# Nanobody substitutions against a mycobacterial NmrA-like protein

The target is an NmrA-like domain-containing protein from Mycobacterium.

Target sequence: MALSVVGAQVMPDSGYNTAKAAQENLIKNSGRPYSIVRATPFYEFALGLADSATDGDVVRLPPALFRPIAADDVATAVARAAVARPTNAVLEIAGPEAMGMDDFVRLGLAANGDQRRVVTDAQAPYFGAVIDDHTLAPDETATIFATRYSDWIDADSSRRI

Starting nanobody, numbered sequentially along the chain: QVQLVESGGGLVQTGDSLRLSCAASGRTLSLLAMGWFRQAPGKERELVAAIVIALGITYYADFAKGRFTISRDNAKNMLYLRMSSLKPEDTAVYYCAAGIGPDGGTDPEDMNYWGQGTQVTVSS

Computed backbone of the complex, before any changes:
């Protein structure tokens, strides 16, 4: 069982995502039984995404839609795949809500008391690639988990106090 | 944004144990992965052990399984590598690394921040 990222195969200008795509291809071509879980970005990624796009006190991000997912839901999917028979296939998983990447980070920064200002720019790079509403879209057959971002934020804020 | 400082390296004998420490500072709440990597002269940098922070999952290279233990102290922002049954082939510079990638990836290419490295030398 291996964990990968939704969209990795379609971002050749991204070193991060190109490396993930290469890992998937090595696994698929290994001749051994496998299962690959592709997750959309974690809710926990919001601060790291902000850091990757920060210049001074400004965070520049695209409005591209994606379906971020709670890491606990990813852990559930990974645990299930690890004990199941290998499927020799890719299973995509995603969270319940499509949202703009700019708004995702706005909410994440606000929840953490972070004063950085998010500026929307459709051409802002995501790990080196320019993305649109389809780049990070999960497969139509993806398993959708139920944890909503607002509910996750409320629970996470309690633990961070 | 994140600073990583390793300590605990040194010269030891085959069979000895050693604990490496990594102090993280700065915007550490953004980190989704941390790990230890090593590089011997003339070789590529390779994973030793890593933690996917949000998932609580640990990974070990095959050579490290059963001999090395990675752990993290969240309150102190410390990452540790306890190395036991050390062998001459474990001689390398050991690097602490941390990443902010969307899936908490633990390959060298996933890491955004690197420490300066600490030398471990295992004599026969």
């Amino acid at each position: 069982m291996a964990l990968s990222v939704v969209g990795a195969q379609v971002m050749p200008d991204s070193g991060y995502n190109t490396a993930k795509a290469a890992q998937e291809n090595l696994i698929k071509n290994s001749g051994r039984p496998y299962s690959i879980v592709r997750a959309t970005p974690f809710y926990e990624f919001a601060l790291g995404l902000a850091d990757s796009a920060t210049d001074g006190d400004v965070v520049r991000l695209p409005p591209a839609l994606f379906r971020p997912i709670a890491a606990d839901d990813v852990a559930t999917a990974v645990a299930r795949a690890a004990v199941a028979r290998p499927t020799n296939a890719v299973l995509e998983i995603a969270g319940p809500e499509a949202m703009g990447m700019d708004d995702f980070v706005r909410l994440g920064l606000a929840a953490n008391g972070d004063q950085r200002r998010v500026v929307t720019d459709a051409q802002a790079p995501y790990f080196g690639a320019v993305i649109d509403d389809h780049t990070l879209a999960p497969d139509e057959t993806a398993t959708i988990f139920a944890t909503r971002y607002s509910d996750w934020i409320d629970a996470d804020s309690s633990r961070r106090i | 944004q994140v600073q990583l400082v390793e300590s605990g390296g040194g010269l030891v004998q085959t069979g000895d144990s050693l604990r490496l420490s990594c102090a993280a500072s700065g915007r550490t709440l953004s980190l989704l992965a941390m790990g230890w990597f090593r590089q011997a002269p003339g070789k590529e940098r390779e994973l030793v052990a890593a933690i996917v922070i949000a998932l609580g999952i640990t990974y070990y290279a095959d050579f490290a399984k059963g001999r090395f233990t990675i752990s993290r102290d969240n309150a102190k922002n410390m990452l540790y590598l306890r190395m036991s049954s050390l062998k001459p082939e474990d001689t390398a510079v050991y690097y602490c690394a941390a990443g902010i990638g969307p899936d908490g990836g633990t390959d060298p290419e996933d890491m955004n921040y690197w420490g300066q490295g600490t030398q471990v030398t295992v004599s026969s």

All structures and outcomes here are computed rather than measured, so every statement about binding is a prediction.

1. The first variant makes S30E in the nanobody's CDR1, where serine rests against the target's L47 and hydrogen-bonds to its D51. The result is a large predicted loss, and the starting design remains the current lead. No reliable bound structure emerges, but a longer, negative side chain beside D51 would plausibly bring both crowding and repulsion.

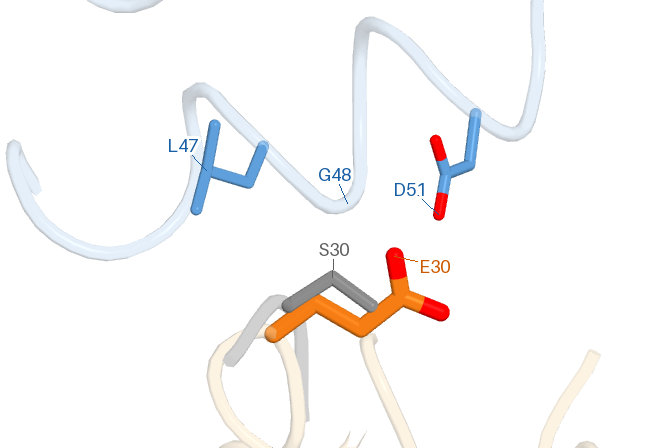
S30E is shown near L47, G48 and D51, with the old side chain gray, the new one orange and target residues blue. Only one of the repeated predictions is pictured each time, with dashes for its possible hydrogen bonds; the text goes by what most predictions agree on, which may be fewer bonds.

2. R27W, A54G and D103W alter all three CDRs. R27 forms a salt bridge with target D51 and lies against R116, while A54 touches target F42 and E44. D103 meets target V5, hydrogen-bonds to Y16 and pairs with K20. This variant ranks far lower and is dropped. Its placement is uncertain, and the effect of removing salt bridges cannot be separated from that of the added bulk or the lost methyl group.

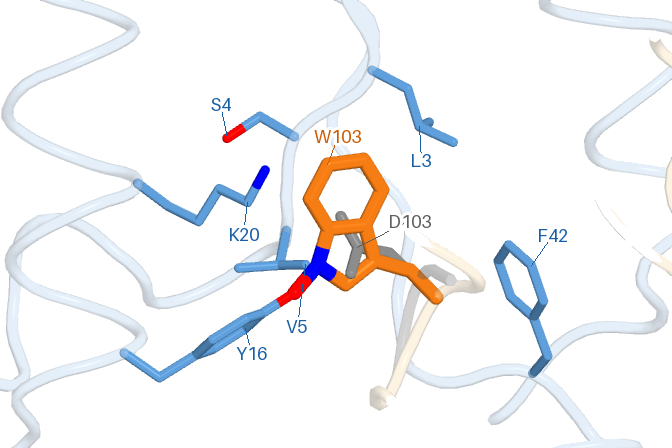
D103W is shown with target L3, S4, V5, Y16, K20 and F42.

3. R27N and L29I in CDR1 come with G104D in CDR3. R27 pairs with target D51, whereas L29 only grazes target L47 and R160, and G104 grazes F42. A large predicted loss follows, leaving the current lead in place. The complex cannot be modelled with confidence. Losing the arginine's charge may matter, as may restricting a flexible glycine in the loop.

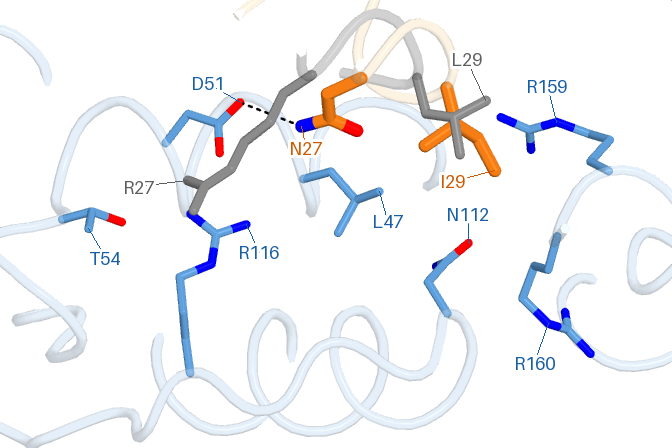
R27N and L29I are shown near target L47, D51, R116 and R160.

4. I100L, D107Q and Y113F all fall in CDR3. I100 sits on the target helix at G48 and S52, while D107 and Y113 brush target Q23 and D51, respectively. The variant ranks lower and is set aside. L100 keeps G48 but trades S52 for D51, Q107 and F113 find no lasting partners, and binder A54 leaves target F42. The nanobody may sit slightly differently, though no single substitution can be blamed.

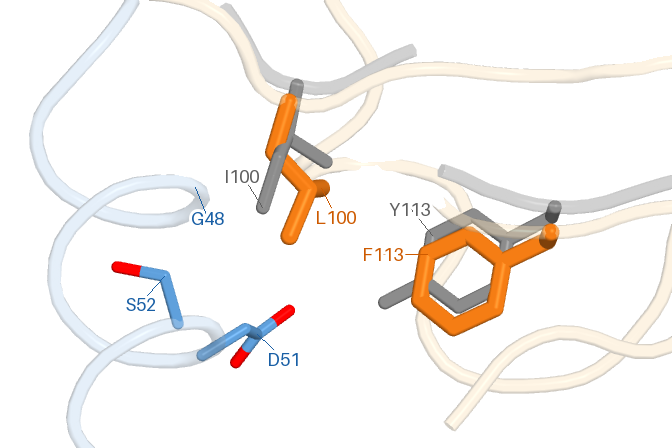
I100L and Y113F are shown with target G48, D51 and S52.

5. D103E lengthens the CDR3 aspartate that touches target V5 and makes polar contacts with Y16 and K20. The ranking is essentially unchanged, so the current lead stays. Glutamate keeps those interactions and reaches target F42, while binder R27 stops resting on R116. The site seems to accept a longer acid without rewarding it.

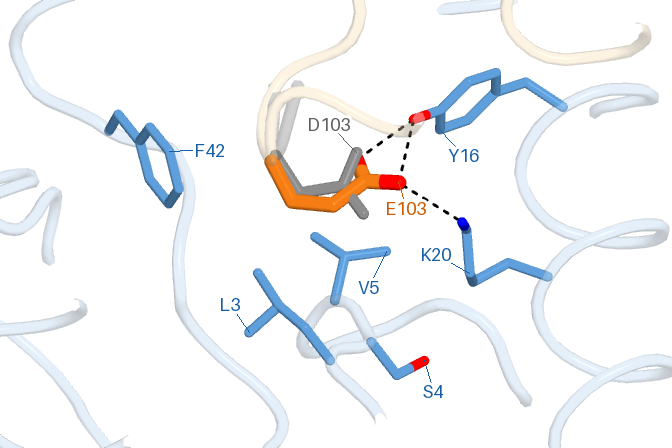
D103E is shown with target V5, Y16, K20 and F42.

6. D103I replaces the same aspartate, the partner of target V5, Y16 and K20, with a branched hydrocarbon. This brings a predicted gain and becomes the current lead. I103 gives up the hydrogen bond and salt bridge to lie against target strand residues L3, S4 and V5, and against F42. Covering this largely nonpolar patch probably pays better than holding a charge there, since a carboxylate is costly to strip of water.

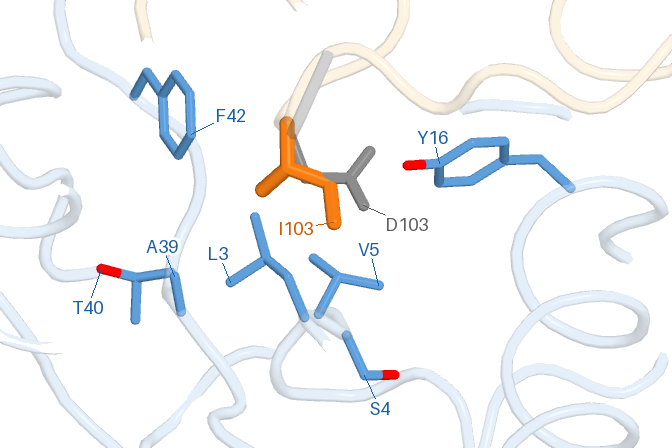
D103I is shown with target L3, S4, V5, Y16 and F42.

7. R27D reverses a charge in CDR1. In the current lead, R27 forms a salt bridge with target loop residue D114 and lies against the like-charged R116. The variant ranks far lower and is discarded. D27 makes no stable contact, although R116 might have seemed a natural partner. Aspartate probably lacks the reach, and the nearby target acids D51 and D114 would disfavor it.

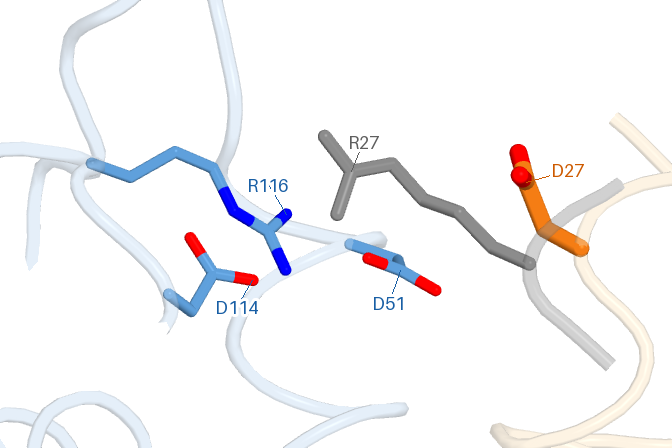
R27D is shown with target D51, D114 and R116.

8. G56D, I103D and D107E are made together. G56 in CDR2 has no stable partner, I103 covers the target patch around V5 and F42, and D107 skims target K20. The predicted binding is about level, and the current lead is kept. D103 recovers its bonds to Y16 and K20, E107 settles against target Q23, and D56 stays unengaged. Binder P102 also reaches target V5. Because isoleucine outranked aspartate at 103 on its own, the other substitutions may be offsetting the reversal.

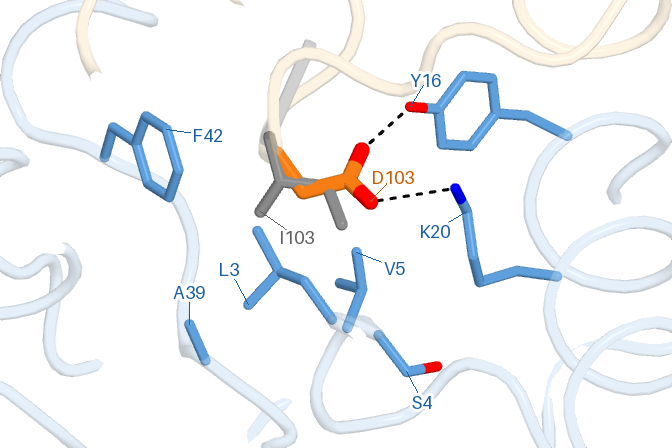
I103D is shown with target L3, V5, Y16, K20 and F42.

9. A54W enlarges the CDR2 alanine that nestles against target F42 and E44. The outcome is a predicted loss, so alanine stays. Tryptophan keeps E44 and reaches target R160 but no longer touches F42. The ring is probably too large for the space the methyl group occupies.

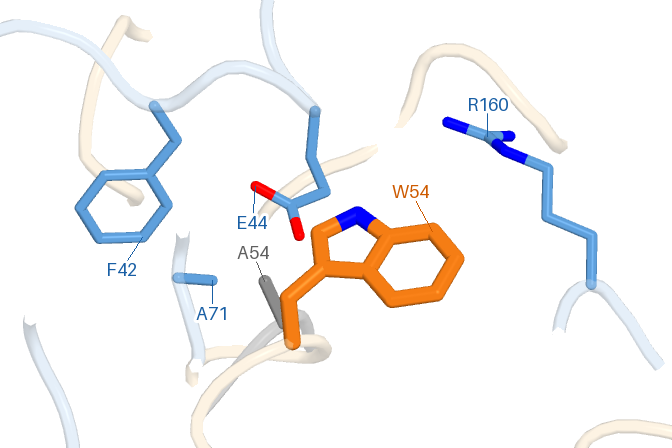
A54W is shown with target F42, E44, A71 and R160.

10. L32M and M34V in CDR1 are combined with D107E in CDR3. L32 lies on target helix residues E44 and F45, M34 has no steady partner on the target, and D107 skims target K20. This variant ranks far higher, and all three substitutions enter the current lead. M32 keeps the leucine's contacts and adds F42, V34 remains away from the target, and E107 lightly touches Q23. Flexible methionine may fit the aromatic rings better, but V34 could also reshape the loop from within, and the credit cannot be divided.

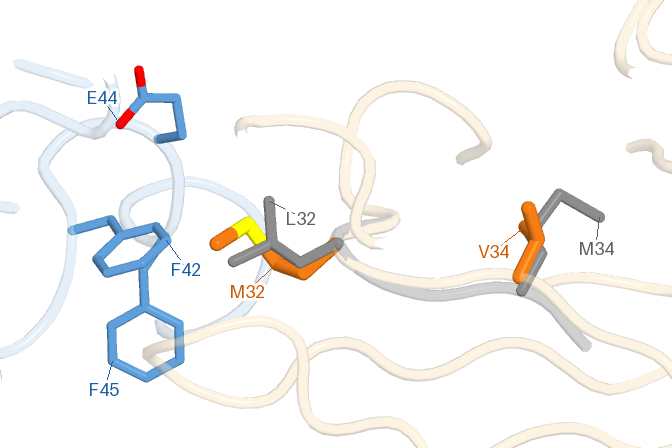
L32M and M34V are shown with target F42, E44 and F45.

11. V52N changes a CDR2 valine that makes no lasting contact with the target. A predicted gain results, and this variant takes over as the current lead. N52 only brushes target L3 and F42, while binder D110 stops resting on Y16. These contacts do not explain the gain, though an effect on the shape of CDR2 is possible.

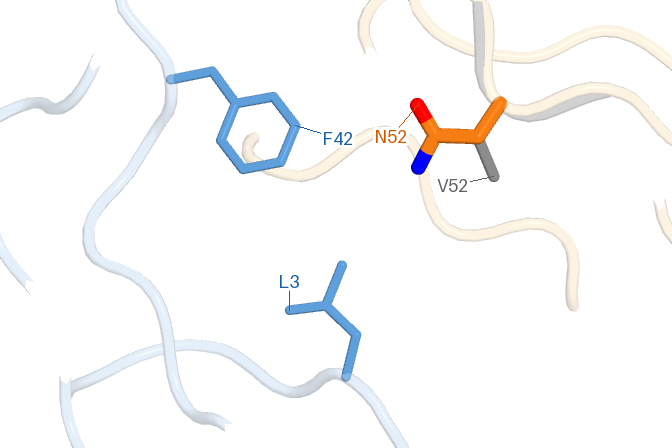
V52N is shown with target L3 and F42.

12. S30G, I103D and G105F come next. S30 touches target L47 and hydrogen-bonds to D51, I103 covers L3, S4, V5 and F42, and G105 in CDR3 grazes K20. The combination gives a large predicted loss and is not kept. F105 spreads over target L3, S4, V5 and K20, while D103 touches V5 and F42 without regaining its polar bonds. G30 loses the hydrogen bond, and binder R27 parts from D114. An unpaired aspartate and a loosened CDR1 could both contribute.

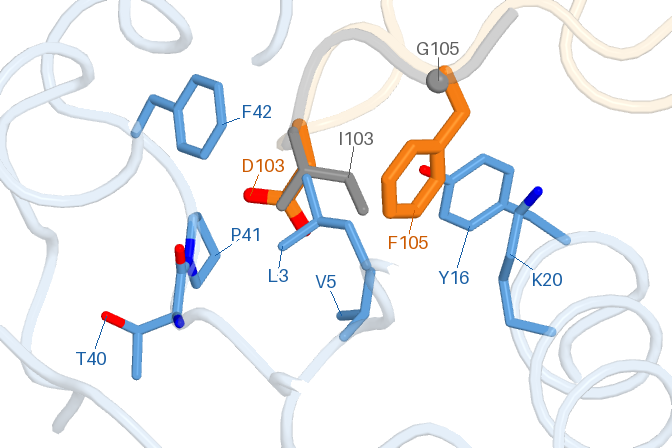
I103D and G105F are shown with target L3, V5, Y16, K20 and F42.

13. P102K replaces the CDR3 proline that lies among target V5, Y16, P41 and F45 and makes a backbone hydrogen bond with F42. It ranks far lower, and proline is retained. Lysine keeps all these contacts, reaches target Y126 and F127, and hydrogen-bonds to Y126, so the contacts alone give no warning. The likely costs are placing a charge in an aromatic pocket and losing proline's restraint on the loop.

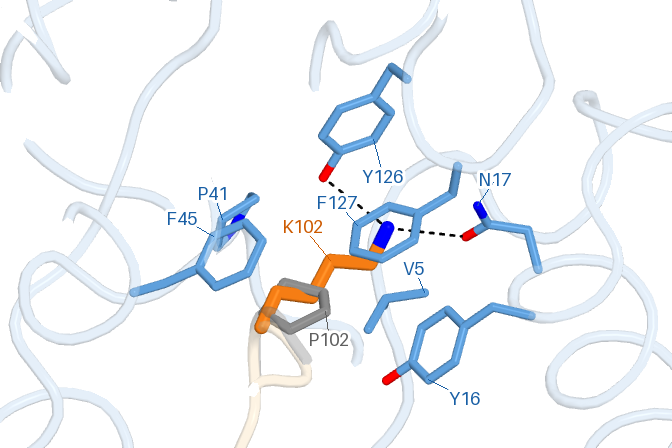
P102K is shown with target V5, Y16, P41, F45, Y126 and F127.

14. I57L alters a CDR2 residue that just reaches target helix residue V78. The ranking hardly moves, and the current lead keeps isoleucine. L57 has no steady contact, which suggests that the light touch on V78 contributes little.

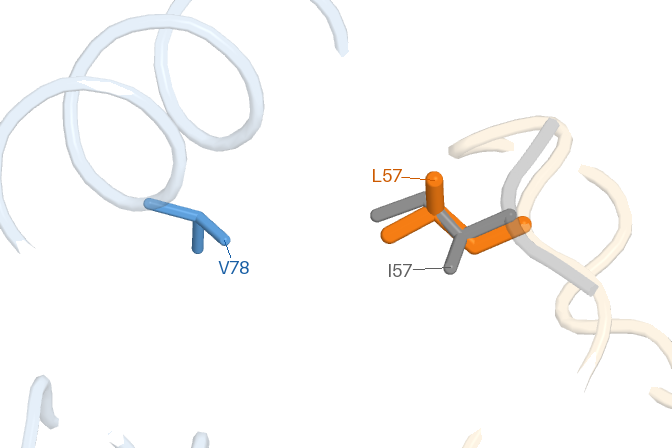
I57L is shown with target V78.

15. S30T adds a methyl group to the CDR1 serine that meets target L47 and hydrogen-bonds to D51. This is a predicted loss, so serine stays. T30 lies against L47 and G48 but loses the hydrogen bond despite keeping a hydroxyl. Binder R27 trades its contact with R116 for a salt bridge to D51, and I100 leaves S52. The branch probably nudges the nanobody out of its fit on this helix.

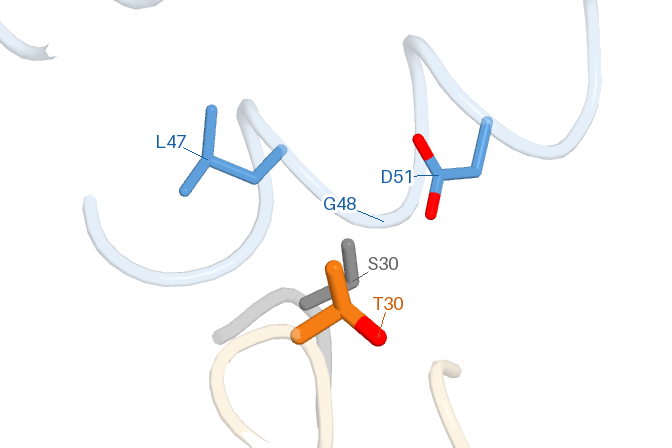
S30T is shown with target L47, G48 and D51.

16. M32N, L55A and I103V each trim a nonpolar side chain. M32 covers target F42, E44 and F45, L55 in CDR2 spans F42, A71, V74 and A75, and I103 covers L3, S4, V5 and F42. The variant ranks lower and is dropped. N32 and A55 make only glancing contacts, while V103 stays seated, exchanging S4 for A39. Thinner packing around F42 is a likely cause, though the substitutions are not separated.

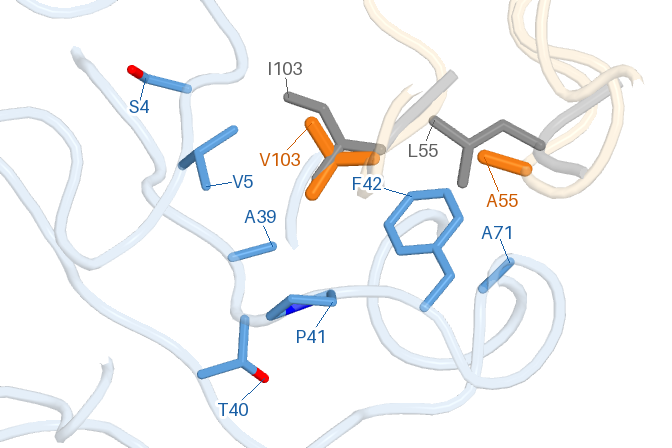
I103V and L55A are shown with target V5, A39, F42 and A71.

17. S30L puts a larger, nonpolar residue in place of the serine that touches target L47 and bonds to D51. A predicted loss leaves the current lead unchanged. Leucine contacts both residues but cannot form the hydrogen bond. Binder R27 shifts its salt bridge from D114 to D51 and leaves R116, and I100 loses G48. Like the other variants at 30, this suggests that serine's small size and hydroxyl work together.

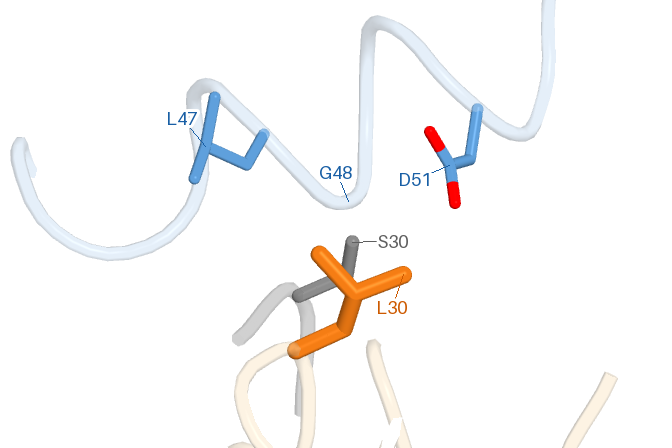
S30L is shown with target L47, G48 and D51.

18. M32K swaps the CDR1 methionine lying on target F42, E44 and F45 for a positive side chain of similar length. It ranks lower and is not adopted. K32 touches only E44, without forming a salt bridge. Together with the earlier leucine and asparagine, this suggests that the position is best used for nonpolar contact with the phenylalanines.

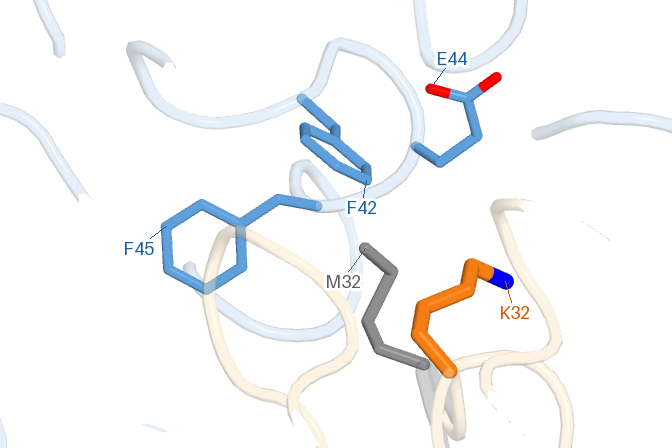
M32K is shown with target F42, E44 and F45.

The best design overall is variant 11, which carries L32M, M34V, V52N, D103I and D107E. It ranks far higher than the start, and its interface is modelled with confidence.

Final nanobody sequence: QVQLVESGGGLVQTGDSLRLSCAASGRTLSLMAVGWFRQAPGKERELVAAINIALGITYYADFAKGRFTISRDNAKNMLYLRMSSLKPEDTAVYYCAAGIGPIGGTEPEDMNYWGQGTQVTVSS

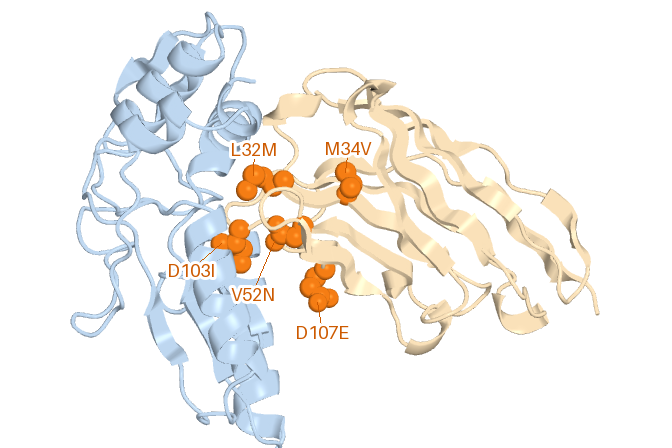
The final complex is shown with the target pale blue, the binder pale orange and the side chains that differ from the start as orange spheres.

The predictions favor a binder that surrounds target F42 and its neighbors with well-fitted nonpolar side chains. That means isoleucine at binder position 103 against the L3 to V5 strand, proline at 102 in the pocket by Y16 and F45, and a small residue such as alanine at 54. Methionine at 32 and leucine at 55 complete this patch, although their support comes partly or wholly from combined substitutions.

Along the target helix bearing D51, the predictions favor serine at binder position 30 for its hydrogen bond and arginine at 27 within reach of D51 or D114, with I100 resting on G48 and S52. At the edge, binder D110 pairs with target K20 and E107 meets Q23, though neither is tested alone. N52 is favored for reasons the contacts leave open.

The choices to avoid are lysine at 32 or 102, aspartate at 27, tryptophan at 54 and anything larger than serine at 30. On this target, extra contacts or a salt bridge do not by themselves bring a predicted gain, and the size and polarity of the side chain appear to matter more.